User: What chemical problem does a binder face at this site on DrrA, the bacterial daunorubicin resistance ATP-binding protein?

Reply: It must satisfy the backbone hydrogen bonds of open strand edges while covering hydrophobic side chains bordered by charges. All structures and outcomes here are computed, not measured.

User: The target sequence is: MPNAIDVKGLVKRFGKATVVDHVSMTVAEGEIVGFLGPNGSGKTTTIRIMCGLLTPDEGEGQVLGYDLRTEGLKIKREVGYMTQRFSFYEDLTIAENLEFVARLYKLDPVKDHVAQTLDELGLTTRGGQLAGTLSGGWKQRLALAACIMHKPKLLLLDEPTAGVGPQGAA

The starting minibinder, with two helices and a strand, is: MKSSKERKEQLDKIKKAILEARRENGDPSNEEDLIEFFEILAEIVSGRDITIVIAFGKFKKIR

Predicted structure:
């Protein structure tokens, strides 16, 4: 099976700080892998590189067969990325939040993709509900569904939690 | 491609490894939230042939 991720020696600096320091990773297509480590270890920056959101200062490789240094826009469109906290607009409806995400992925027709996503979640009749009123588990379902609305072949999940956010300011 | 059963087994294996690693490291995470997350993830990706990478801190690959 070809590799979905094959990167070597990734380095990313912000000013004088080296945030990602010679990170290498291979993941086969269809594989499900987990990575563990302490907070502050550059994991978020590494994921953003692999999503095509950042260009590394050093290193090379491919994500979904695209060159991570020169083809980042192609990677960005083909990858699902979920951040470690829910970032939906709480004062917008569920449907409105999904419309925003569909436009970010340039899906067309937007309303058809949103309707399909609502149906898959069992939320068709609740699309007019404010996203801020959802329980943590439903917020997480919504976030995951939004990340795969464009049908990516690679899903990158950065420290996902069941909508607890900061655990009592921690 | 992997069957739905094989996908669930992969997810369960990773879930268990993460839970064990968190217990060993004294991680303040809520185990119930993590268990619920994996249930939701399995439901959402059911029937999809998708590569999944789940990051919890510094990258150490778990298979």
């Amino acid at each position: 099976m070809p590799n979905a991720i094959d990167v070597k020696g990734l380095v990313k600096r912000f000013g004088k700080a080296t945030v990602v320091d010679h990170v290498s990773m291979t993941v086969a297509e269809g594989e499900i892998v987990g990575f563990l480590g302490p907070n502050g270890s550059g994991k978020t920056t590494t994921i953003r590189i692999m999503c095509g959101l950042l260009t590394p200062d050093e290193g090379e490789g491919q994500v979904l067969g695209y060159d991570l240094r020169t083809e980042g826009l192609k990677i960005k469109r083909e990858v699902g990325y979920m951040t470690q906290r829910f970032s939906f607009y709480e004062d917008l409806t569920i449907a409105e939040n999904l419309e925003f995400v569909a436009r970010l992925y340039k899906l067309d027709p937007v309303k058809d993709h949103v309707a399909q996503t609502l149906d898959e979640l069992g939320l068709t009749t609740r699309g007019g509900q404010l996203a801020g009123t959802l329980s943590g588990g439903w917020k997480q379902r919504l976030a995951l569904a939004a990340c795969i609305m464009h049908k990516p072949k690679l899903l990158l999940l950065d420290e996902p939690t069941a909508g607890v956010g900061p655990q009592g300011a921690a | 491609m992997k069957s739905s059963k094989e996908r669930k087994e992969q997810l369960d294996k990773i879930k268990k490894a993460i839970l064990e690693a968190r217990r060993e490291n004294g991680d303040p995470s809520n185990e119930e939230d993590l268990i619920e997350f994996f249930e939701i993830l399995a439901e959402i990706v059911s029937g999809r042939d998708i590569t999944i990478v789940i990051a919890f801190g510094k990258f150490k690959k778990i298979r």

Each design edits the parent, the best binder so far. What about glutamate in place of Arg48, leucine in place of Val53 and tyrosine in place of Phe56? Loop residue Arg48 pairs with target Glu120, while strand residues Val53 and Phe56 touch target Val27 and Leu36, respectively.

Reply: Predicted affinity is essentially unchanged, so the parent stays. The salt bridge and Leu36 contact disappear, and Leu53 reaches target Met25. Backbone pairing survives, perhaps explaining the tolerance.

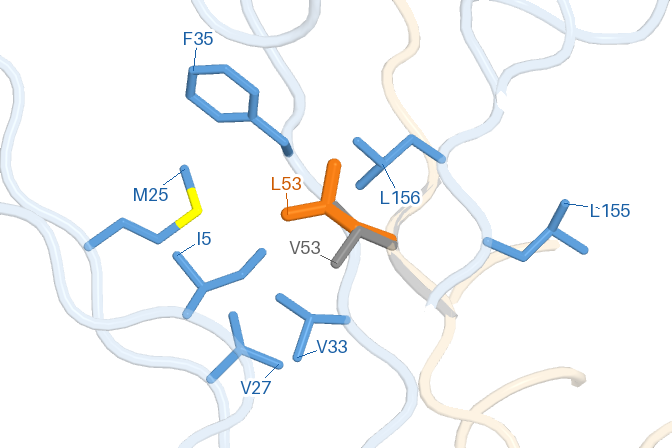
Leucine in place of Val53 near target Met25 and Phe35, with the old side chain gray, the new orange and the target blue. Here and below, any dashes link polar atoms that lie close in one sampled model; a bond that most other predictions lack is treated as absent in the text.

User: And phenylalanine in place of Asp33, with tryptophan in place of Ile54? Asp33, in the second helix, lacks steady contacts; Ile54 lies against target Leu157 and Pro160.

Reply: This design is expected to reduce affinity. Phe33 meets target Gly136, Gly137 and Gly165, and Trp54 keeps the old partners. Contacts alone leave the loss unexplained.

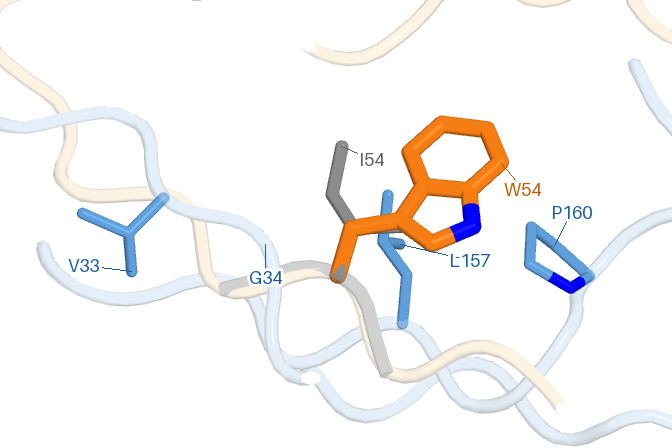
Tryptophan in place of Ile54, beside target Leu157 and Pro160.

User: What of glutamate in place of Phe56 and leucine in place of Phe59? Phe56 covers target Leu36 and Pro160; loop residue Phe59 grazes Leu36.

Reply: Stability is predicted to stay about level, and neither edit is kept. Glu56 retains only backbone bonds, while Leu59 settles against target Leu36, possibly compensating.

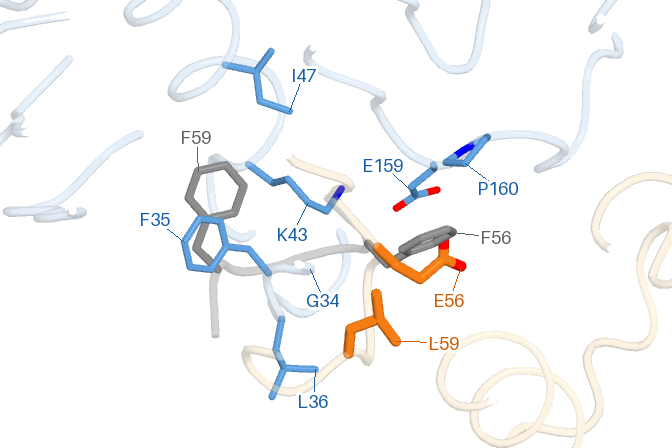
Glutamate in place of Phe56 and leucine in place of Phe59, near target Leu36 and Pro160.

User: Next come tyrosine in place of Ala17, asparagine in place of Ile44 and phenylalanine in place of Lys60. Ala17 and Lys60 brush target Leu36; Ile44, in the second helix, contacts target Leu144 and Ile148.

Reply: Together they are predicted to destabilize the complex. Tyr17 reaches Leu36, Phe60 finds no steady partner, and Asn44 loses Leu144. An amide probably suits that hydrophobic patch poorly.

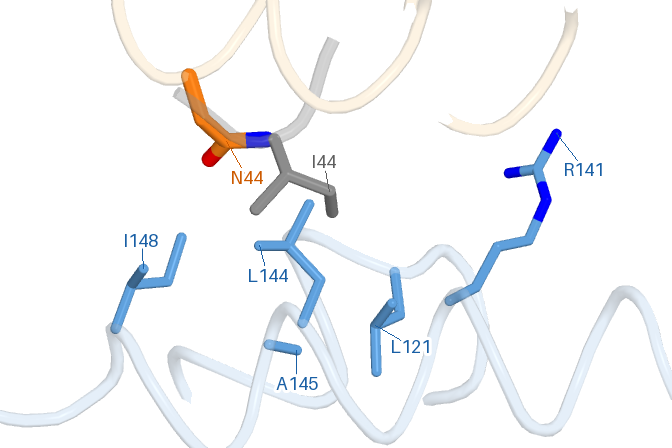
Asparagine in place of Ile44, near target Leu144 and Ile148.

User: How about isoleucine in place of Ala21, serine in place of Asn30 and leucine in place of Phe59? The first two have no steady contacts, and Phe59 skims target Leu36.

Reply: These are expected to enhance affinity, making this the new parent. From the first helix, Ile21 meets Leu36; Ser30 stays unengaged and Leu59 grazes target Asn39. Binder Arg22 also bonds to the backbone of target Pro160. Added hydrophobic cover may help, though no edit is isolated.

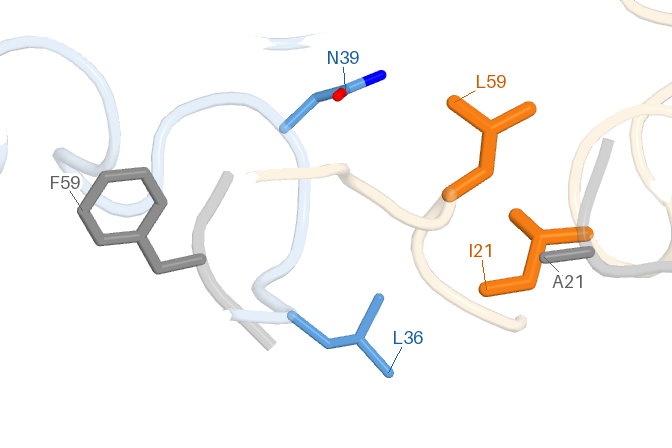
Isoleucine in place of Ala21 and leucine in place of Phe59 near target Leu36 and Asn39, with the old binder overlaid on the new pose.

User: What about glycine in place of Leu11 and histidine in place of Leu41? One on each helix, Leu11 touches target Ile32, and Leu41 target Leu144 and Leu157.

Reply: The pair is predicted to destabilize the complex greatly. No reliable binding arrangement emerges, so new contacts are unknown. Glycine can weaken a helix, and histidine brings polarity among leucines; either could matter.

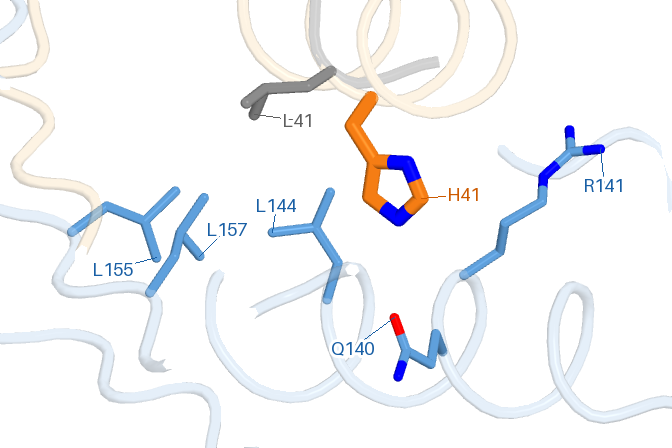
Histidine in place of Leu41, near target Leu144 and Leu157.

User: Consider valine in place of Ile44, phenylalanine in place of Thr51 and tyrosine in place of Ile52. Ile44 touches target Leu144 and Ile148. On the strand, Thr51 bonds to target Gly30, Lys153 and Leu155, and Ile52 to target Glu31 and Val33.

Reply: Expected affinity falls sharply, and the binder shifts. Val44 trades Leu144 for target Leu121, Phe51 keeps only Lys153, and Tyr52 now pairs with Lys153 and Leu155. The rings seem to push the strand out of register.

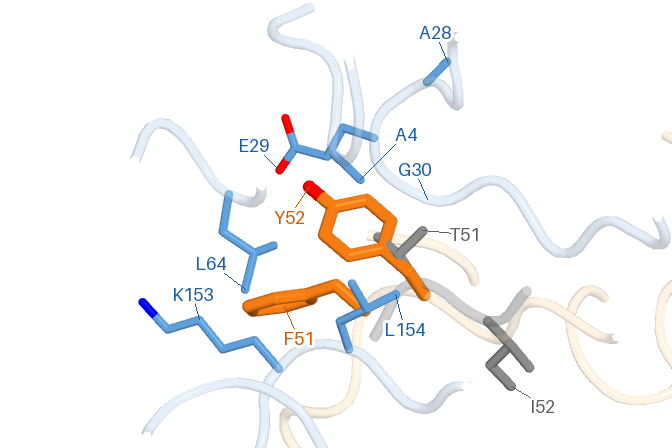
Phenylalanine in place of Thr51 and tyrosine in place of Ile52, near target Ala4 and Lys153.

User: And proline in place of Val53, with valine in place of Ile54? Val53 pairs with target Leu155 and Leu157, Ile54 with target Val33 and Phe35.

Reply: This design is expected to reduce affinity. Val54 preserves its contacts, but Pro53 loses the Leu155 bond, probably because proline has no backbone NH to donate.

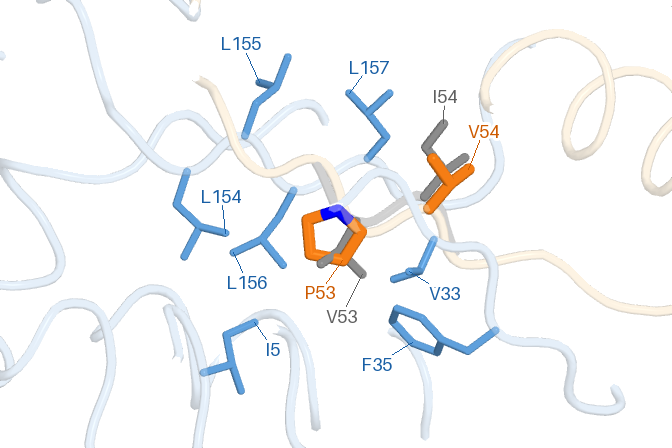
Proline in place of Val53 and valine in place of Ile54, near target Phe35 and Leu155.

User: What follows from tryptophan in place of both Gln10 and Leu11, plus asparagine in place of Thr51? The first two rest on target Ile32; Thr51 touches target Ala4 and Leu154.

Reply: The edits are predicted to destabilize the complex severely, leaving no dependable placement to inspect. Two indoles may crowd Ile32, and asparagine favors strands less than threonine does.

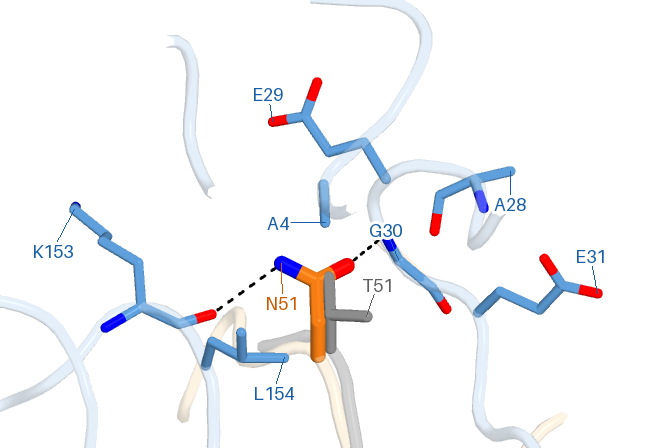
Asparagine in place of Thr51, near target Ala4 and Leu154.

User: What about isoleucine in place of Phe37 and methionine in place of Ile40, on the second helix? Phe37 contacts target residues including Met82, Leu144 and Pro160; Ile40 touches target Arg141.

Reply: They are predicted to stabilize the complex, and both carry forward. Ile37 meets target Gln140, Arg141 and Thr161, while Met40 spans target Leu121, Arg141 and Leu144. Binder Ser30 gains a backbone bond with target Val164. A smaller side chain beside a flexible one may seat the helix better.

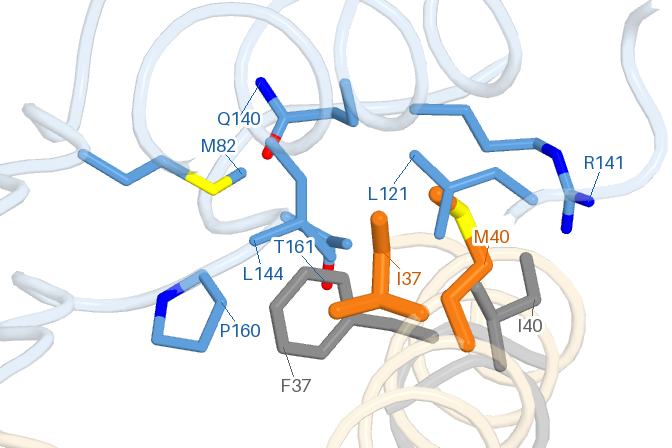
Isoleucine in place of Phe37 and methionine in place of Ile40, near target Arg141 and Leu144.

User: Then serine in place of Ala55 and tyrosine in place of Phe56? On the strand, Ala55 touches target Phe35 and Ile47, and Phe56 target Gly34 and Leu36.

Reply: Lower affinity is expected. Backbone pairing holds, but those packing contacts vanish and Ser55 meets target Lys43. A hydroxyl may fit the alanine's nonpolar niche poorly.

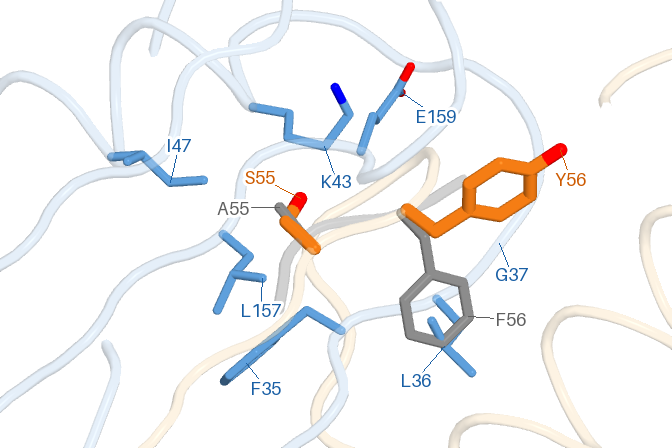
Serine in place of Ala55 and tyrosine in place of Phe56, near target Phe35 and Lys43.

User: How do serine in place of Ile44, leucine in place of Ile54 and tyrosine in place of Leu59 fare? Ile44 covers target Leu144 and Ile148, Ile54 target Leu157 and Pro160, and Leu59 brushes target Asn39.

Reply: They are expected to reduce affinity substantially. Ser44 scarcely reaches Ile148, Leu54 loses Pro160, and Tyr59 finds target Leu36. Lost hydrophobic packing is a plausible cause.

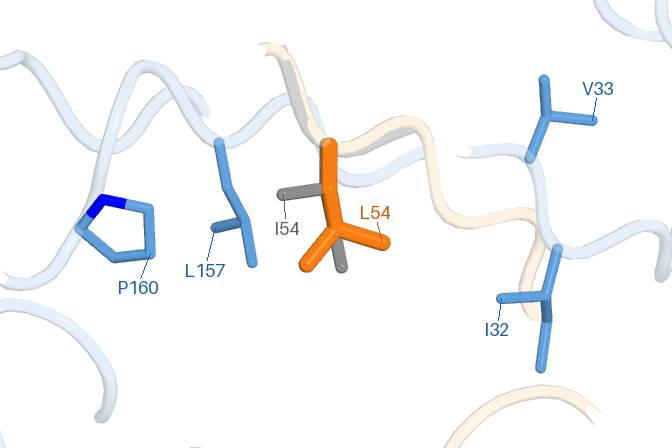
Leucine in place of Ile54, near target Leu157 and Pro160.

User: And phenylalanine in place of Asp33, with serine in place of Ala55? Asp33 now touches target Gly137, Thr161 and Val164; Ala55 sits against target Phe35 and Ile47.

Reply: The predicted complex is less stable. Phe33 adds target Gly136 and Gly165, but Ser55 loses its packing, and binder Ser29 and Ser30 lose their hydrogen bonds to the target. The added surface apparently cannot compensate.

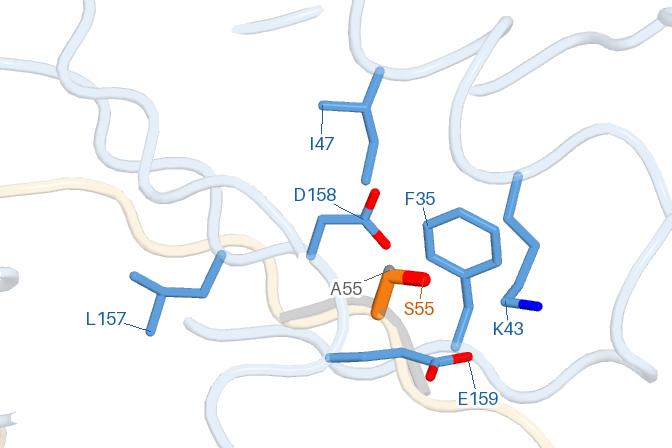
Serine in place of Ala55, near target Phe35 and Ile47.

User: What about tyrosine in place of Leu11 and glutamate in place of Leu41? Their partners are target Ile32 and target Leu144 and Leu157, respectively.

Reply: A large drop in affinity is expected. Tyr11 still touches Ile32, whereas Glu41 keeps only Leu144. Burying a charge among leucines is probably costly.

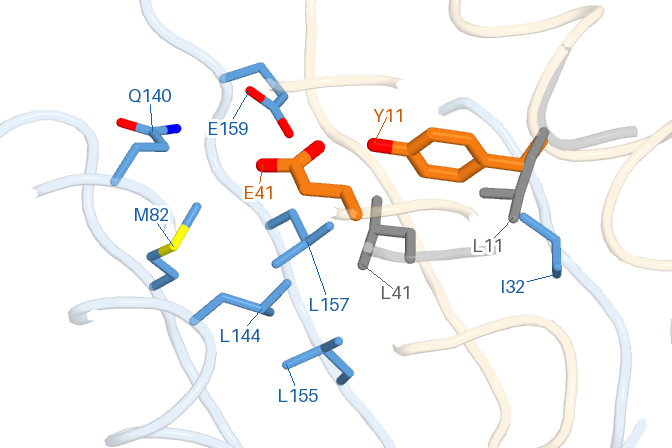
Tyrosine in place of Leu11 and glutamate in place of Leu41, near target Ile32 and Leu144.

User: Take isoleucine in place of Met40, serine in place of Ala55 and tyrosine in place of Phe56. Met40 touches target Leu121, Arg141 and Leu144, Ala55 target Phe35 and Ile47, and Phe56 target Gly34 and Leu36.

Reply: These are predicted to destabilize the complex. Ile40 keeps the same partners, Ser55 again loses its packing, and Tyr56 meets target Glu159 instead. The strand edits may suffice, since they lower predicted affinity without Ile40.

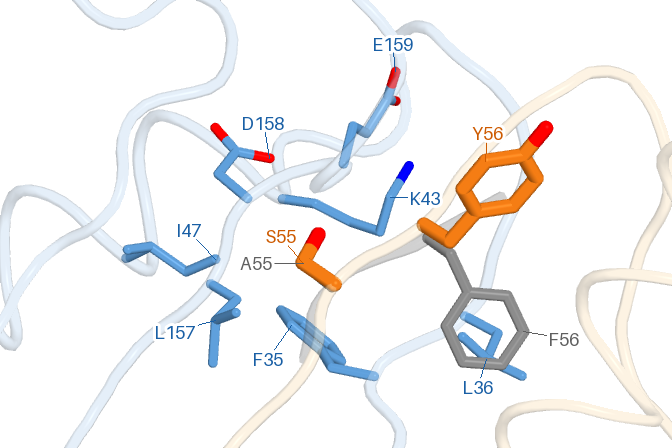
Serine in place of Ala55 and tyrosine in place of Phe56, near target Ile47 and Glu159.

User: And phenylalanine in place of Arg22, with tyrosine in place of Phe56? Arg22, on the first helix, hydrogen-bonds to target Pro160 and Thr161; Phe56 rests on target Gly34 and Leu36.

Reply: This pair is expected to reduce affinity. Tyr56 gains a bond to Thr161, but Phe22 only brushes it. Losing arginine's hydrogen bonds may loosen the hold on that target loop.

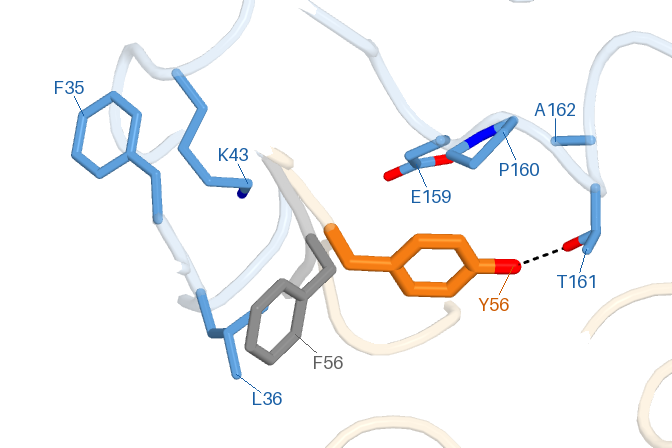
Tyrosine in place of Phe56, near target Glu159 and Thr161.

User: Which design is best overall, and what does this target want?

Reply: The best predicted design carries Ile21, Ser30, Ile37, Met40 and Leu59: MKSSKERKEQLDKIKKAILEIRRENGDPSSEEDLIEIFEMLAEIVSGRDITIVIAFGKLKKIR

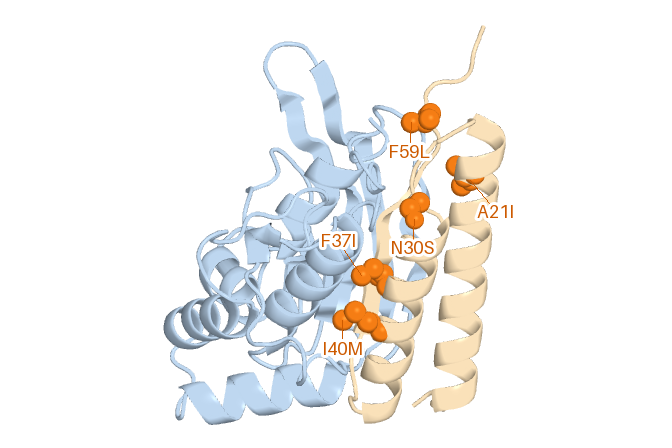
The whole final complex, target pale blue and binder pale orange, with side chains that differ from the start as orange spheres.

The predictions favor a binder strand, Thr51 through Phe56, paired between target Glu31 to Gly37 and Lys153 to Glu159. They favor threonine at 51, aliphatic side chains at 52 to 54 and alanine at 55, with more latitude at 56. On the binder's helices, they favor Leu11 against target Ile32, and nonpolar Ile37, Met40, Leu41 and Ile44 around target Arg141, Leu144 and Ile148. Binder Arg22, Ser29 and Ser30 add hydrogen bonds to the target loop from Pro160 to Val164.

Although the edits come in groups, the predictions argue against polar side chains at binder positions 41, 44 and 55, proline within the strand, and large rings at 11, 51, 52 and 54.